# Editing a minibinder against a DegV family protein

The target is an EDD domain protein of the DegV family, from Eubacteriaceae.

Target sequence: MNMKKIHIITDSACDLPVERLRSYDVEVLPLYVTQGEIIFRDGIDILPETIYRQMAEGVIYKTSQIPYMDYFQCFERHAQAKQPALYLCFSSGLSGTFQTAQLACHDVCECYPDADIRVIDTKAVTGGLGMIVDVVALEAQKGRSMNELITLTQRCTAHIHHIFTVTNLDYVYRGGRLSKTSAVLGNALKIHPFMEVDRDGKLQITDKCRGEKRLLKKFVSYMETHTYDLAHQKIYFVDAVQQPLVDALQAMITKKTGNTNFEQTTLAPVIGTHIGPGSMTVFFFDENPL

Starting minibinder, 80 residues: GLSPEERFQEFETEVFRLLVRYRRKYPEIDSEEAAYELKMRLMRLYLRYGPGEEMIRELKEKGRELFRNSPIIQEILEEI

The predicted pose of the binder on its target:
């Protein structure tokens, strides 16, 4: 029996360019953004330019996970088609959606005992999830086995770094993804948080920088310490209405290393609800996962 | 503790898992014994989670769409 290529599924918390996702034939399941009783499918019914303008005007959004039936219908369709599929799920440290995906996957595999449908918690989000999808989907197109792709995903998870800053921590607190006891807000003007996604897939404030100059130096110093081959690795950037800071950081990296190999996308509304307009997020591996 | 939204998501998940299992186990629509058992299990979930009227309305709306080819499931959903 000839092996079918493994179909890659991810969710809308993956911030990879649409053209790249299309070229890999990656299926994207939308998370949900809500305003009161109005429900929007992330990336379909609501787009970044609209949500960030309205958030700046004081509109409050919430998010919800992908429902069980959305997962069930997706996984069942592939099971019926005898299509092996691997779902790369954004961090369980940020949402209960991975648990729901596991339940749906379990139930589909009980209905279809020959199905090869797998779900993985990447412990990653936004461009970090995007980098993992970029690596794993390309290897899937080369005909890698399910077990090889799972192992590759685990290596990506072990080596991915997320570093970021936000302009207003209230968005993060409002979403409940960062406890107030772990985050001490400074009262001084121009204090910028330096934040990470840790190995459990949770948001952490790991430093506070006075002024943009010190913040940018912190990003560069961190990247010099933790980036595999900083001079040549493609560095991923995701922002929400923060191009000036992205430009400044890229210029500093290029001046220091010669590296101009950058990928940039706009932060999806579902994640932007939690970290707000004005955010900048940077992603890279500390080891080649291949 | 779960937030109201998280509790509804868990309730909705458990309801739809039960409906999927019923549909798989009883592909024939007219088993009154199976329908009664499904009703009783749904009632237990309702009592456990205590969803409000708006949550139940939303669930019924989704259930009508997702199980449109199962009139008995739709009828049972209207009863809860």
């Amino acid at each position: 029996m000839n092996m079918k290529k493994i179909h890659i599924i991810t969710d809308s918390a993956c911030d990879l360019p649409v053209e790249r996702l299309r070229s890999y034939d990656v299926e994207v399941l939308p998370l949900y953004v809500t305003q009161g009783e109005i429900i929007f499918r992330d990336g379909i019914d609501i787009l970044p330019e609209t949500i960030y303008r309205q958030m700046a005007e004081g509109v409050i959004y919430k998010t919800s996970q992908i429902p069980y039936m959305d997962y069930f219908q997706c996984f069942e369709r592939h099971a019926q088609a005898k299509q092996p599929a691997l779902y790369l799920c954004f961090s369980s440290g940020l949402s209960g959606t991975f648990q729901t995906a596991q339940l749906a996957c379990h139930d589909v595999c009980e209905c279809y005992p020959d199905a090869d449908i797998r779900v993985i918690d990447t412990k990653a989000v936004t461009g970090g999830l995007g980098m993992i999808v970029d690596v794993v989907a390309l290897e899937a197109q080369k005909g890698r086995s399910m077990n090889e792709l799972i192992t590759l995903t685990q290596r990506c998870t072990a080596h991915i770094h997320h570093i970021f800053t936000v302009t207003n921590l209230d968005y993060v607190y409002r979403g409940g993804r960062l406890s107030k006891t772990s985050a001490v807000l400074g009262n001084a003007l121009k204090i910028h948080p330096f934040m990470e996604v840790d190995r459990d897939g949770k948001l952490q404030i790991t430093d506070k920088c006075r002024g943009e100059k010190r913040l940018l130096k912190k990003f560069v110093s961190y990247m010099e310490t933790h980036t595999y081959d900083l001079a040549h690795q493609k560095i991923y950037f995701v922002d929400a209405v923060q191009q000036p800071l992205v430009d400044a950081l890229q210029a500093m990296i290029t001046k220091k290393t010669g590296n101009t190999n950058f990928e940039q996308t706009t932060l999806a509304p579902v994640i932007g609800t939690h970290i707000g307009p004005g955010s900048m997020t940077v992603f890279f591996f500390d080891e080649n996962p291949l | 503790g779960l937030s109201p939204e998280e509790r509804f998501q868990e309730f909705e998940t458990e309801v739809f898992r039960l409906l999927v299992r019923y549909r798989r186990k009883y592909p024939e629509i007219d088993s009154e014994e199976a329908a009664y058992e499904l009703k009783m299990r749904l009632m237990r979930l309702y009592l456990r989670y205590g969803p409000g009227e708006e949550m139940i309305r939303e669930l019924k709306e989704k259930g009508r769409e997702l199980f449109r080819n199962s009139p008995i499931i739709q009828e049972i959903l209207e009863e809860i």

The site centres on a helical surface of the target, where Tyr68, Met69, Phe72 and Leu103 form a largely hydrophobic patch flanked by acidic Glu76 and Asp107. The binder's first helix lays Thr13, Phe16 and Val20 on this patch, while its Arg17 and Arg23 form salt bridges with target Asp107 and Glu76, respectively.

Nothing here has been assayed: all structures and effects on binding are computed. Each trial edits the incumbent, the best design so far. Residues belong to the binder unless marked as the target's.

## The first helix and its surroundings

Trial 1 changes glutamate 10 to alanine and glutamate 65 to arginine. The pair improves predicted affinity and is carried forward. Neither position holds a steady target contact before or after, so contacts do not explain the gain. A less negative binder might suit the site's acidic residues, but neither edit can be credited alone.

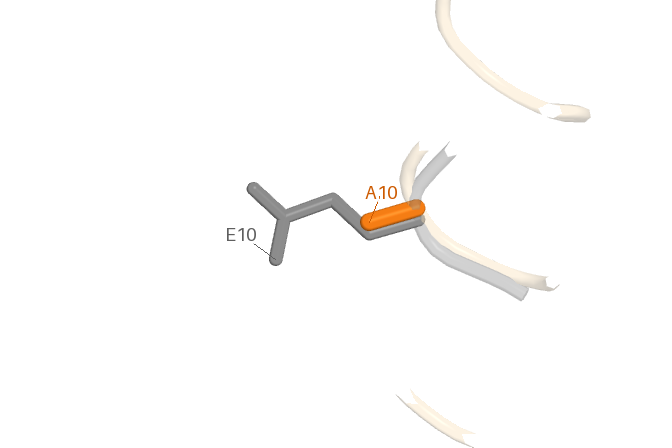
Glutamate 10 to alanine, with the old side chain gray and the new one orange; target residues, blue in other close-ups, are too distant to draw. Dashes in these pictures mark polar contacts in a single prediction; the text follows the consensus of the predictions, so the two can differ.

Trial 2 changes threonine 13 to arginine and leucine 66 to aspartate. Affinity is estimated to be far below the incumbent's. Arg13 keeps threonine's contact with target Tyr68, reaches target Leu103 and hydrogen-bonds to target Thr100, but Arg23 loses its bridge to target Glu76. Asp66 still lies against target Met69, putting a charge where leucine offered hydrocarbon. Either edit could be responsible.

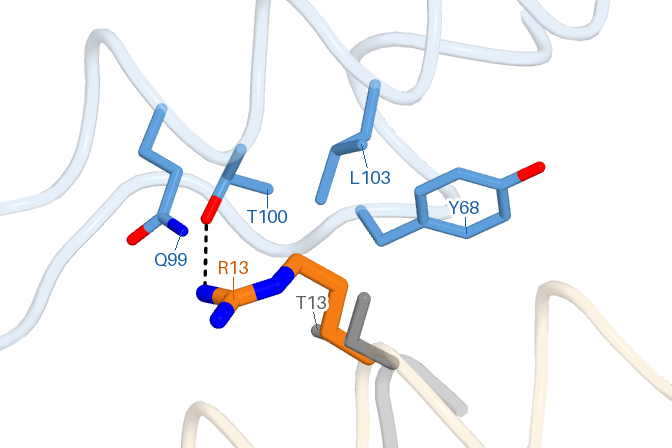
Threonine 13 to arginine, beside target Tyr68, Gln99, Thr100 and Leu103.

Trial 3 changes arginine 17 to threonine and arginine 21 to phenylalanine. The modelled interaction suffers greatly, and the binder cannot be placed reliably. Arg21 has no lasting partner in the incumbent, whereas Arg17 rests against target Tyr68 and Leu103 and pairs with target Asp107. Threonine lacks both the reach and the charge, a plausible cause of the loss.

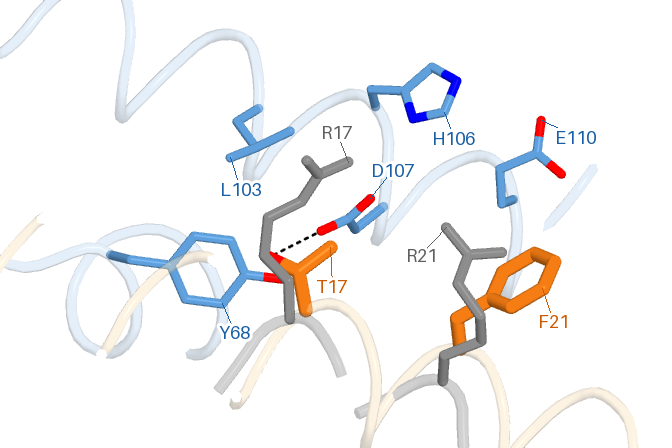
Arginine 17 to threonine and arginine 21 to phenylalanine, with target Tyr68, Leu103, His106, Asp107 and Glu110.

Trial 4 changes arginine 17 to phenylalanine and arginine 23 to serine. Together they sharply weaken predicted affinity, leaving the binding geometry uncertain. Neither new side chain can form a salt bridge, so the likely cost is the pairing with target Asp107 and Glu76.

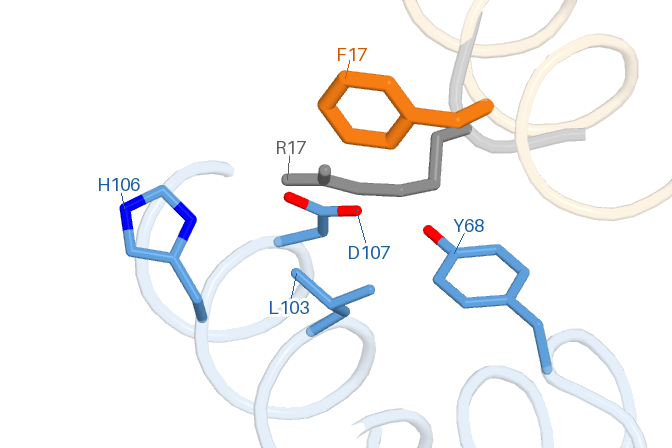
Arginine 17 to phenylalanine, overlaid on the incumbent's pose near target Tyr68, Leu103, His106 and Asp107.

Trial 5 changes arginine 41 to leucine, in the second helix. Estimated affinity is close to that of the incumbent, which stays. Neither side chain engages the target consistently.

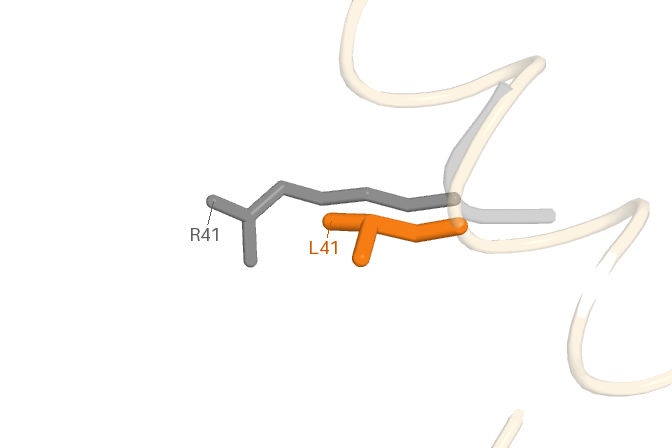
Arginine 41 to leucine, with no target residue near enough to show.

## The hydrophobic patch and its acidic rim

Trial 6 changes valine 20 to isoleucine and arginine 64 to glutamate. The computed interaction suffers. Ile20 touches target Met69 and Phe72 just as valine does, and Arg24 gains a contact with target Glu110. Position 64 has no steady partner either way. The contacts offer no clear explanation, though extra bulk at 20 or added negative charge could matter.

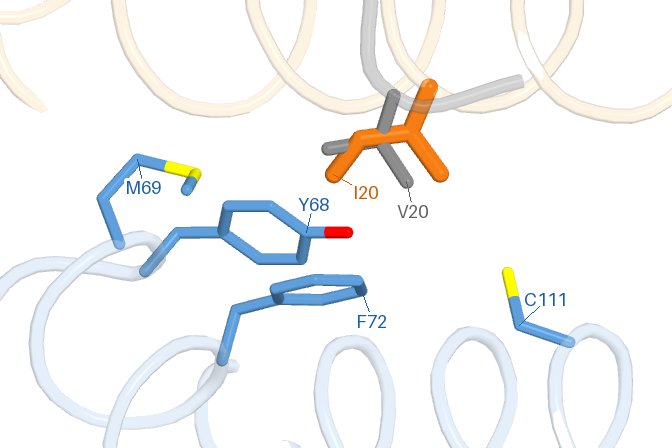
Valine 20 to isoleucine, among target Tyr68, Met69, Phe72 and Cys111.

Trial 7 changes valine 20 to lysine and arginine 21 to asparagine. Predicted affinity falls steeply, and no dependable pose emerges. Valine sits against the nonpolar side chains of target Met69 and Phe72, where a long, charged lysine probably fits poorly. A contribution from Asn21 cannot be excluded.

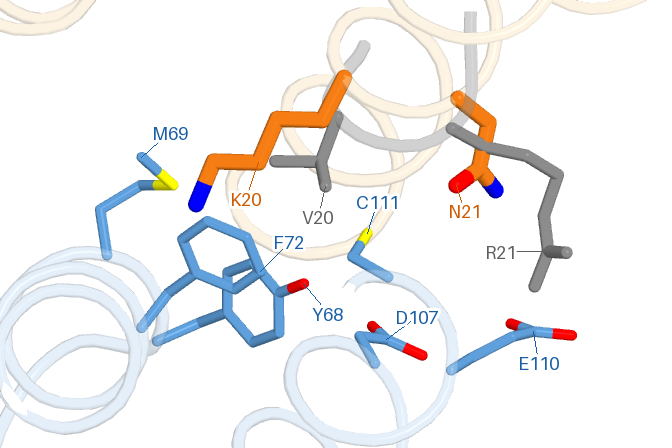
Valine 20 to lysine and arginine 21 to asparagine, overlaid on the incumbent's pose near target Tyr68, Met69, Phe72 and Asp107.

Trial 8 changes glutamate 12 to phenylalanine and arginine 23 to lysine. The variant's affinity is estimated to be much lower than the incumbent's. Glu12's glancing contact with target Pro67 disappears, as does the bridge from position 23 to target Glu76. Lysine keeps the charge, but it is shorter and lacks arginine's broad hydrogen-bonding tip, which this bridge may require.

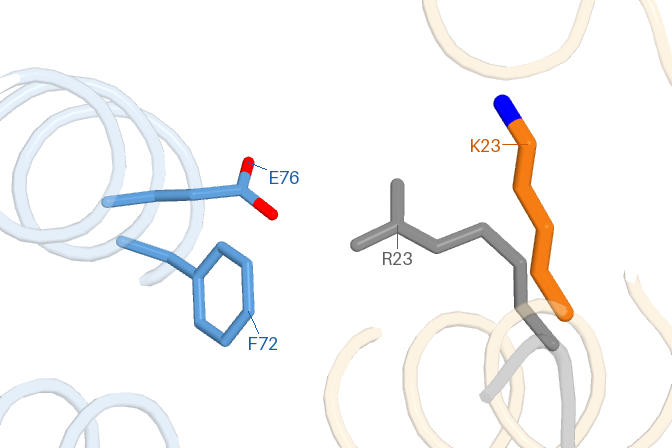
Arginine 23 to lysine, with target Phe72 and Glu76.

Trial 9 changes arginine 17 to leucine and lysine 62 to histidine. The predicted interaction suffers badly, with no trustworthy placement of the binder. In the incumbent, Lys62 only grazes target Pro67, so suspicion falls mainly on position 17. Leucine offers hydrocarbon for target Tyr68 and Leu103 but, like threonine and phenylalanine, no charge for target Asp107.

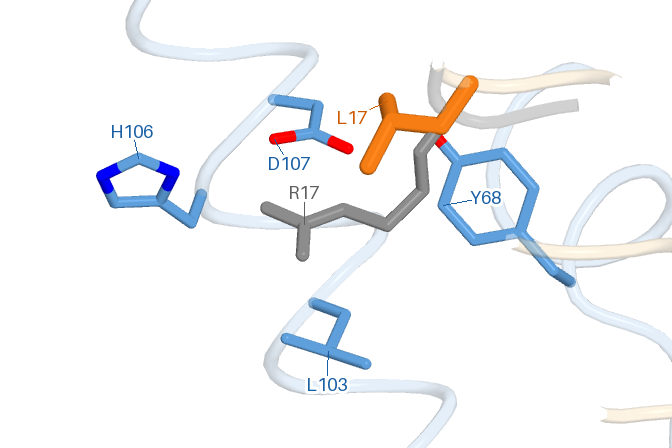
Arginine 17 to leucine, overlaid on the incumbent's pose near target Tyr68, Leu103, His106 and Asp107.

Trial 10 changes threonine 13 to phenylalanine and arginine 23 to lysine. These edits greatly weaken expected affinity, and the pose is too uncertain to read. A ring may crowd target Tyr68 where threonine fits, but Lys23 also accompanies the loss in trial 8 and could account for this one.

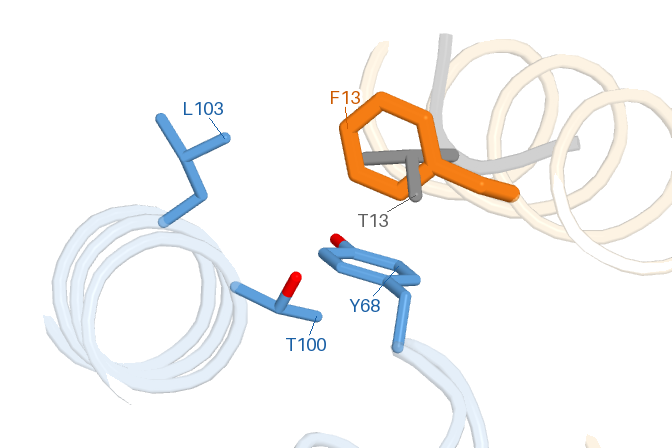
Threonine 13 to phenylalanine, beside target Tyr68, Thr100 and Leu103.

## The periphery and the central helix

Trial 11 changes serine 3 to threonine, in the opening loop, and glutamate 14 to arginine, in the first helix. Estimated affinity is higher than the incumbent's, and this variant takes its place. Neither position contacts the target steadily before or after, yet the binder shifts. Lys39 now hydrogen-bonds to target Tyr32, touches target Pro67 and bridges to target Asp70. Meanwhile, Glu5 releases target Lys62, and Leu66 leaves target Met69. The benefit appears indirect, perhaps arising from closer engagement of the second helix.

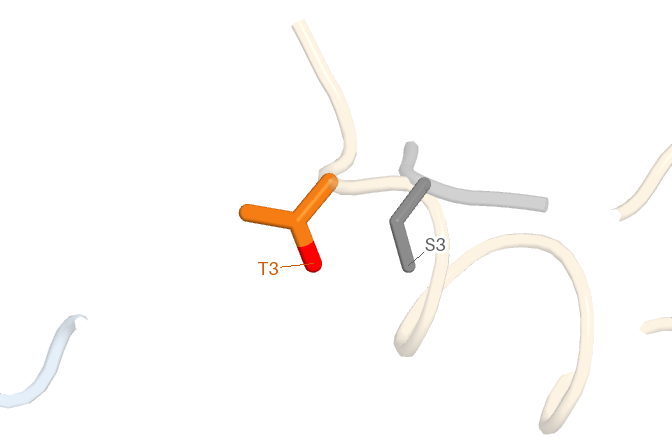
Serine 3 to threonine, with no target residue within drawing distance.

Trial 12 changes valine 20 to leucine and glutamate 32 to leucine. The modelled interaction suffers severely, and the binder's position is unresolved. Glu32 merely brushes target Gln73 in the incumbent. Taken with the isoleucine and lysine variants, this suggests limited room at position 20 beside target Met69 and Phe72, although each variant carries a second edit.

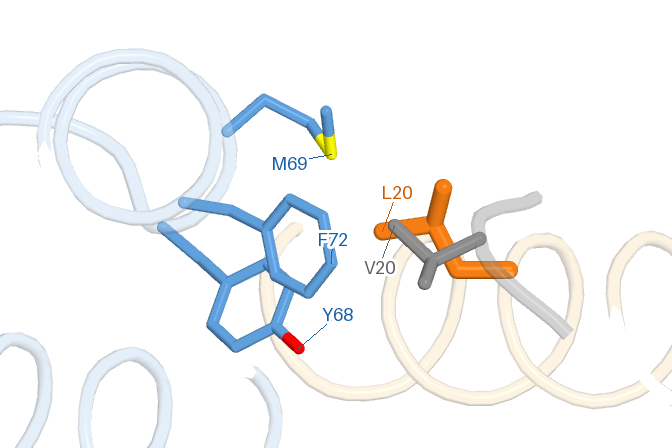
Valine 20 to leucine, with target Tyr68, Met69 and Phe72.

Trial 13 changes phenylalanine 16 to methionine and arginine 48 to glycine. The combination strongly weakens predicted affinity. Met16 still meets target Tyr68 and Met69, though without a rigid aromatic face. Gly48 gives up arginine's packing and salt bridge with target Glu37, and may loosen the second helix. The binder also moves, and Lys39 loses target Tyr32, Pro67 and Asp70. The two edits' effects cannot be separated.

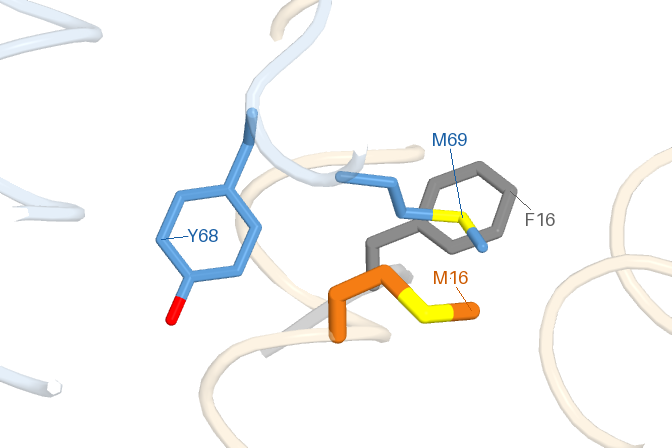
Phenylalanine 16 to methionine, beside target Tyr68 and Met69.

Trial 14 changes threonine 13 to arginine, this time alone. Affinity is estimated to lie far below the incumbent's. Arg13 stays against target Tyr68 and adds a bridge to target Asp107, but Arg17 loses target Leu103 and Val20 loses target Met69. A large residue here seems to disturb neighbouring contacts, which also fits trials 2 and 10. A new salt bridge need not repay lost packing.

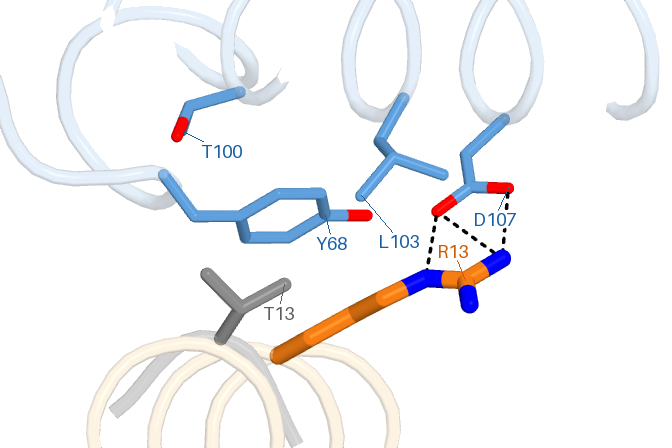
Threonine 13 to arginine, with target Tyr68, Thr100, Leu103 and Asp107.

Trial 15 changes arginine 41 to leucine again. The predicted interaction benefits, and the edit is kept. Neither residue has a stable target partner, so contacts leave the gain unexplained. The same edit is roughly neutral in trial 5, suggesting that its value depends on the background introduced in trial 11.

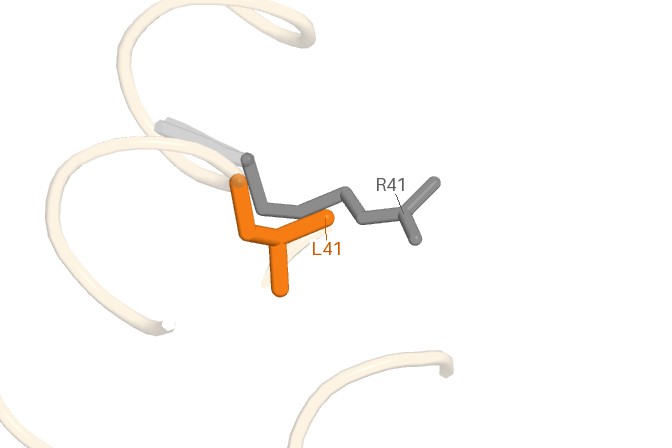
Arginine 41 to leucine, with no target residue close enough to appear.

## The whole interface

The best design overall is the trial 15 variant, predicted to bind far better than the start and with a confidently modelled interface. It carries Thr3, Ala10, Arg14, Leu41 and Arg65.

Final sequence: GLTPEERFQAFETRVFRLLVRYRRKYPEIDSEEAAYELKMLLMRLYLRYGPGEEMIRELKEKGRRLFRNSPIIQEILEEI

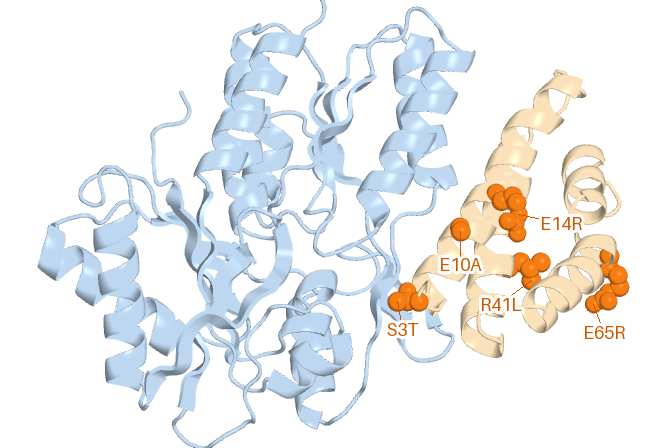
The final complex, with the target pale blue, the binder pale orange and side chains that differ from the start as orange spheres.

The predictions favor a first helix with compact Thr13 and Val20 and aromatic Phe16 on the patch formed by target Tyr68, Met69 and Phe72. They also favor arginines at 17 and 23, which combine packing with salt bridges to target Asp107 and Glu76. Of these positions, only 13 is tested alone, so the other preferences are inferred from paired edits.

In the final model, the second helix supplies positive Lys39 and Arg48 for target Asp70 and Glu37, while nonpolar Met40, Met43 and Leu47 gather around target Ile39.

The predictions argue against enlarging 13 or 20, putting charge on the hydrophobic patch, or replacing the bridging arginines, even with lysine. They favor preserving this contact face and editing outside it, where every retained edit lies.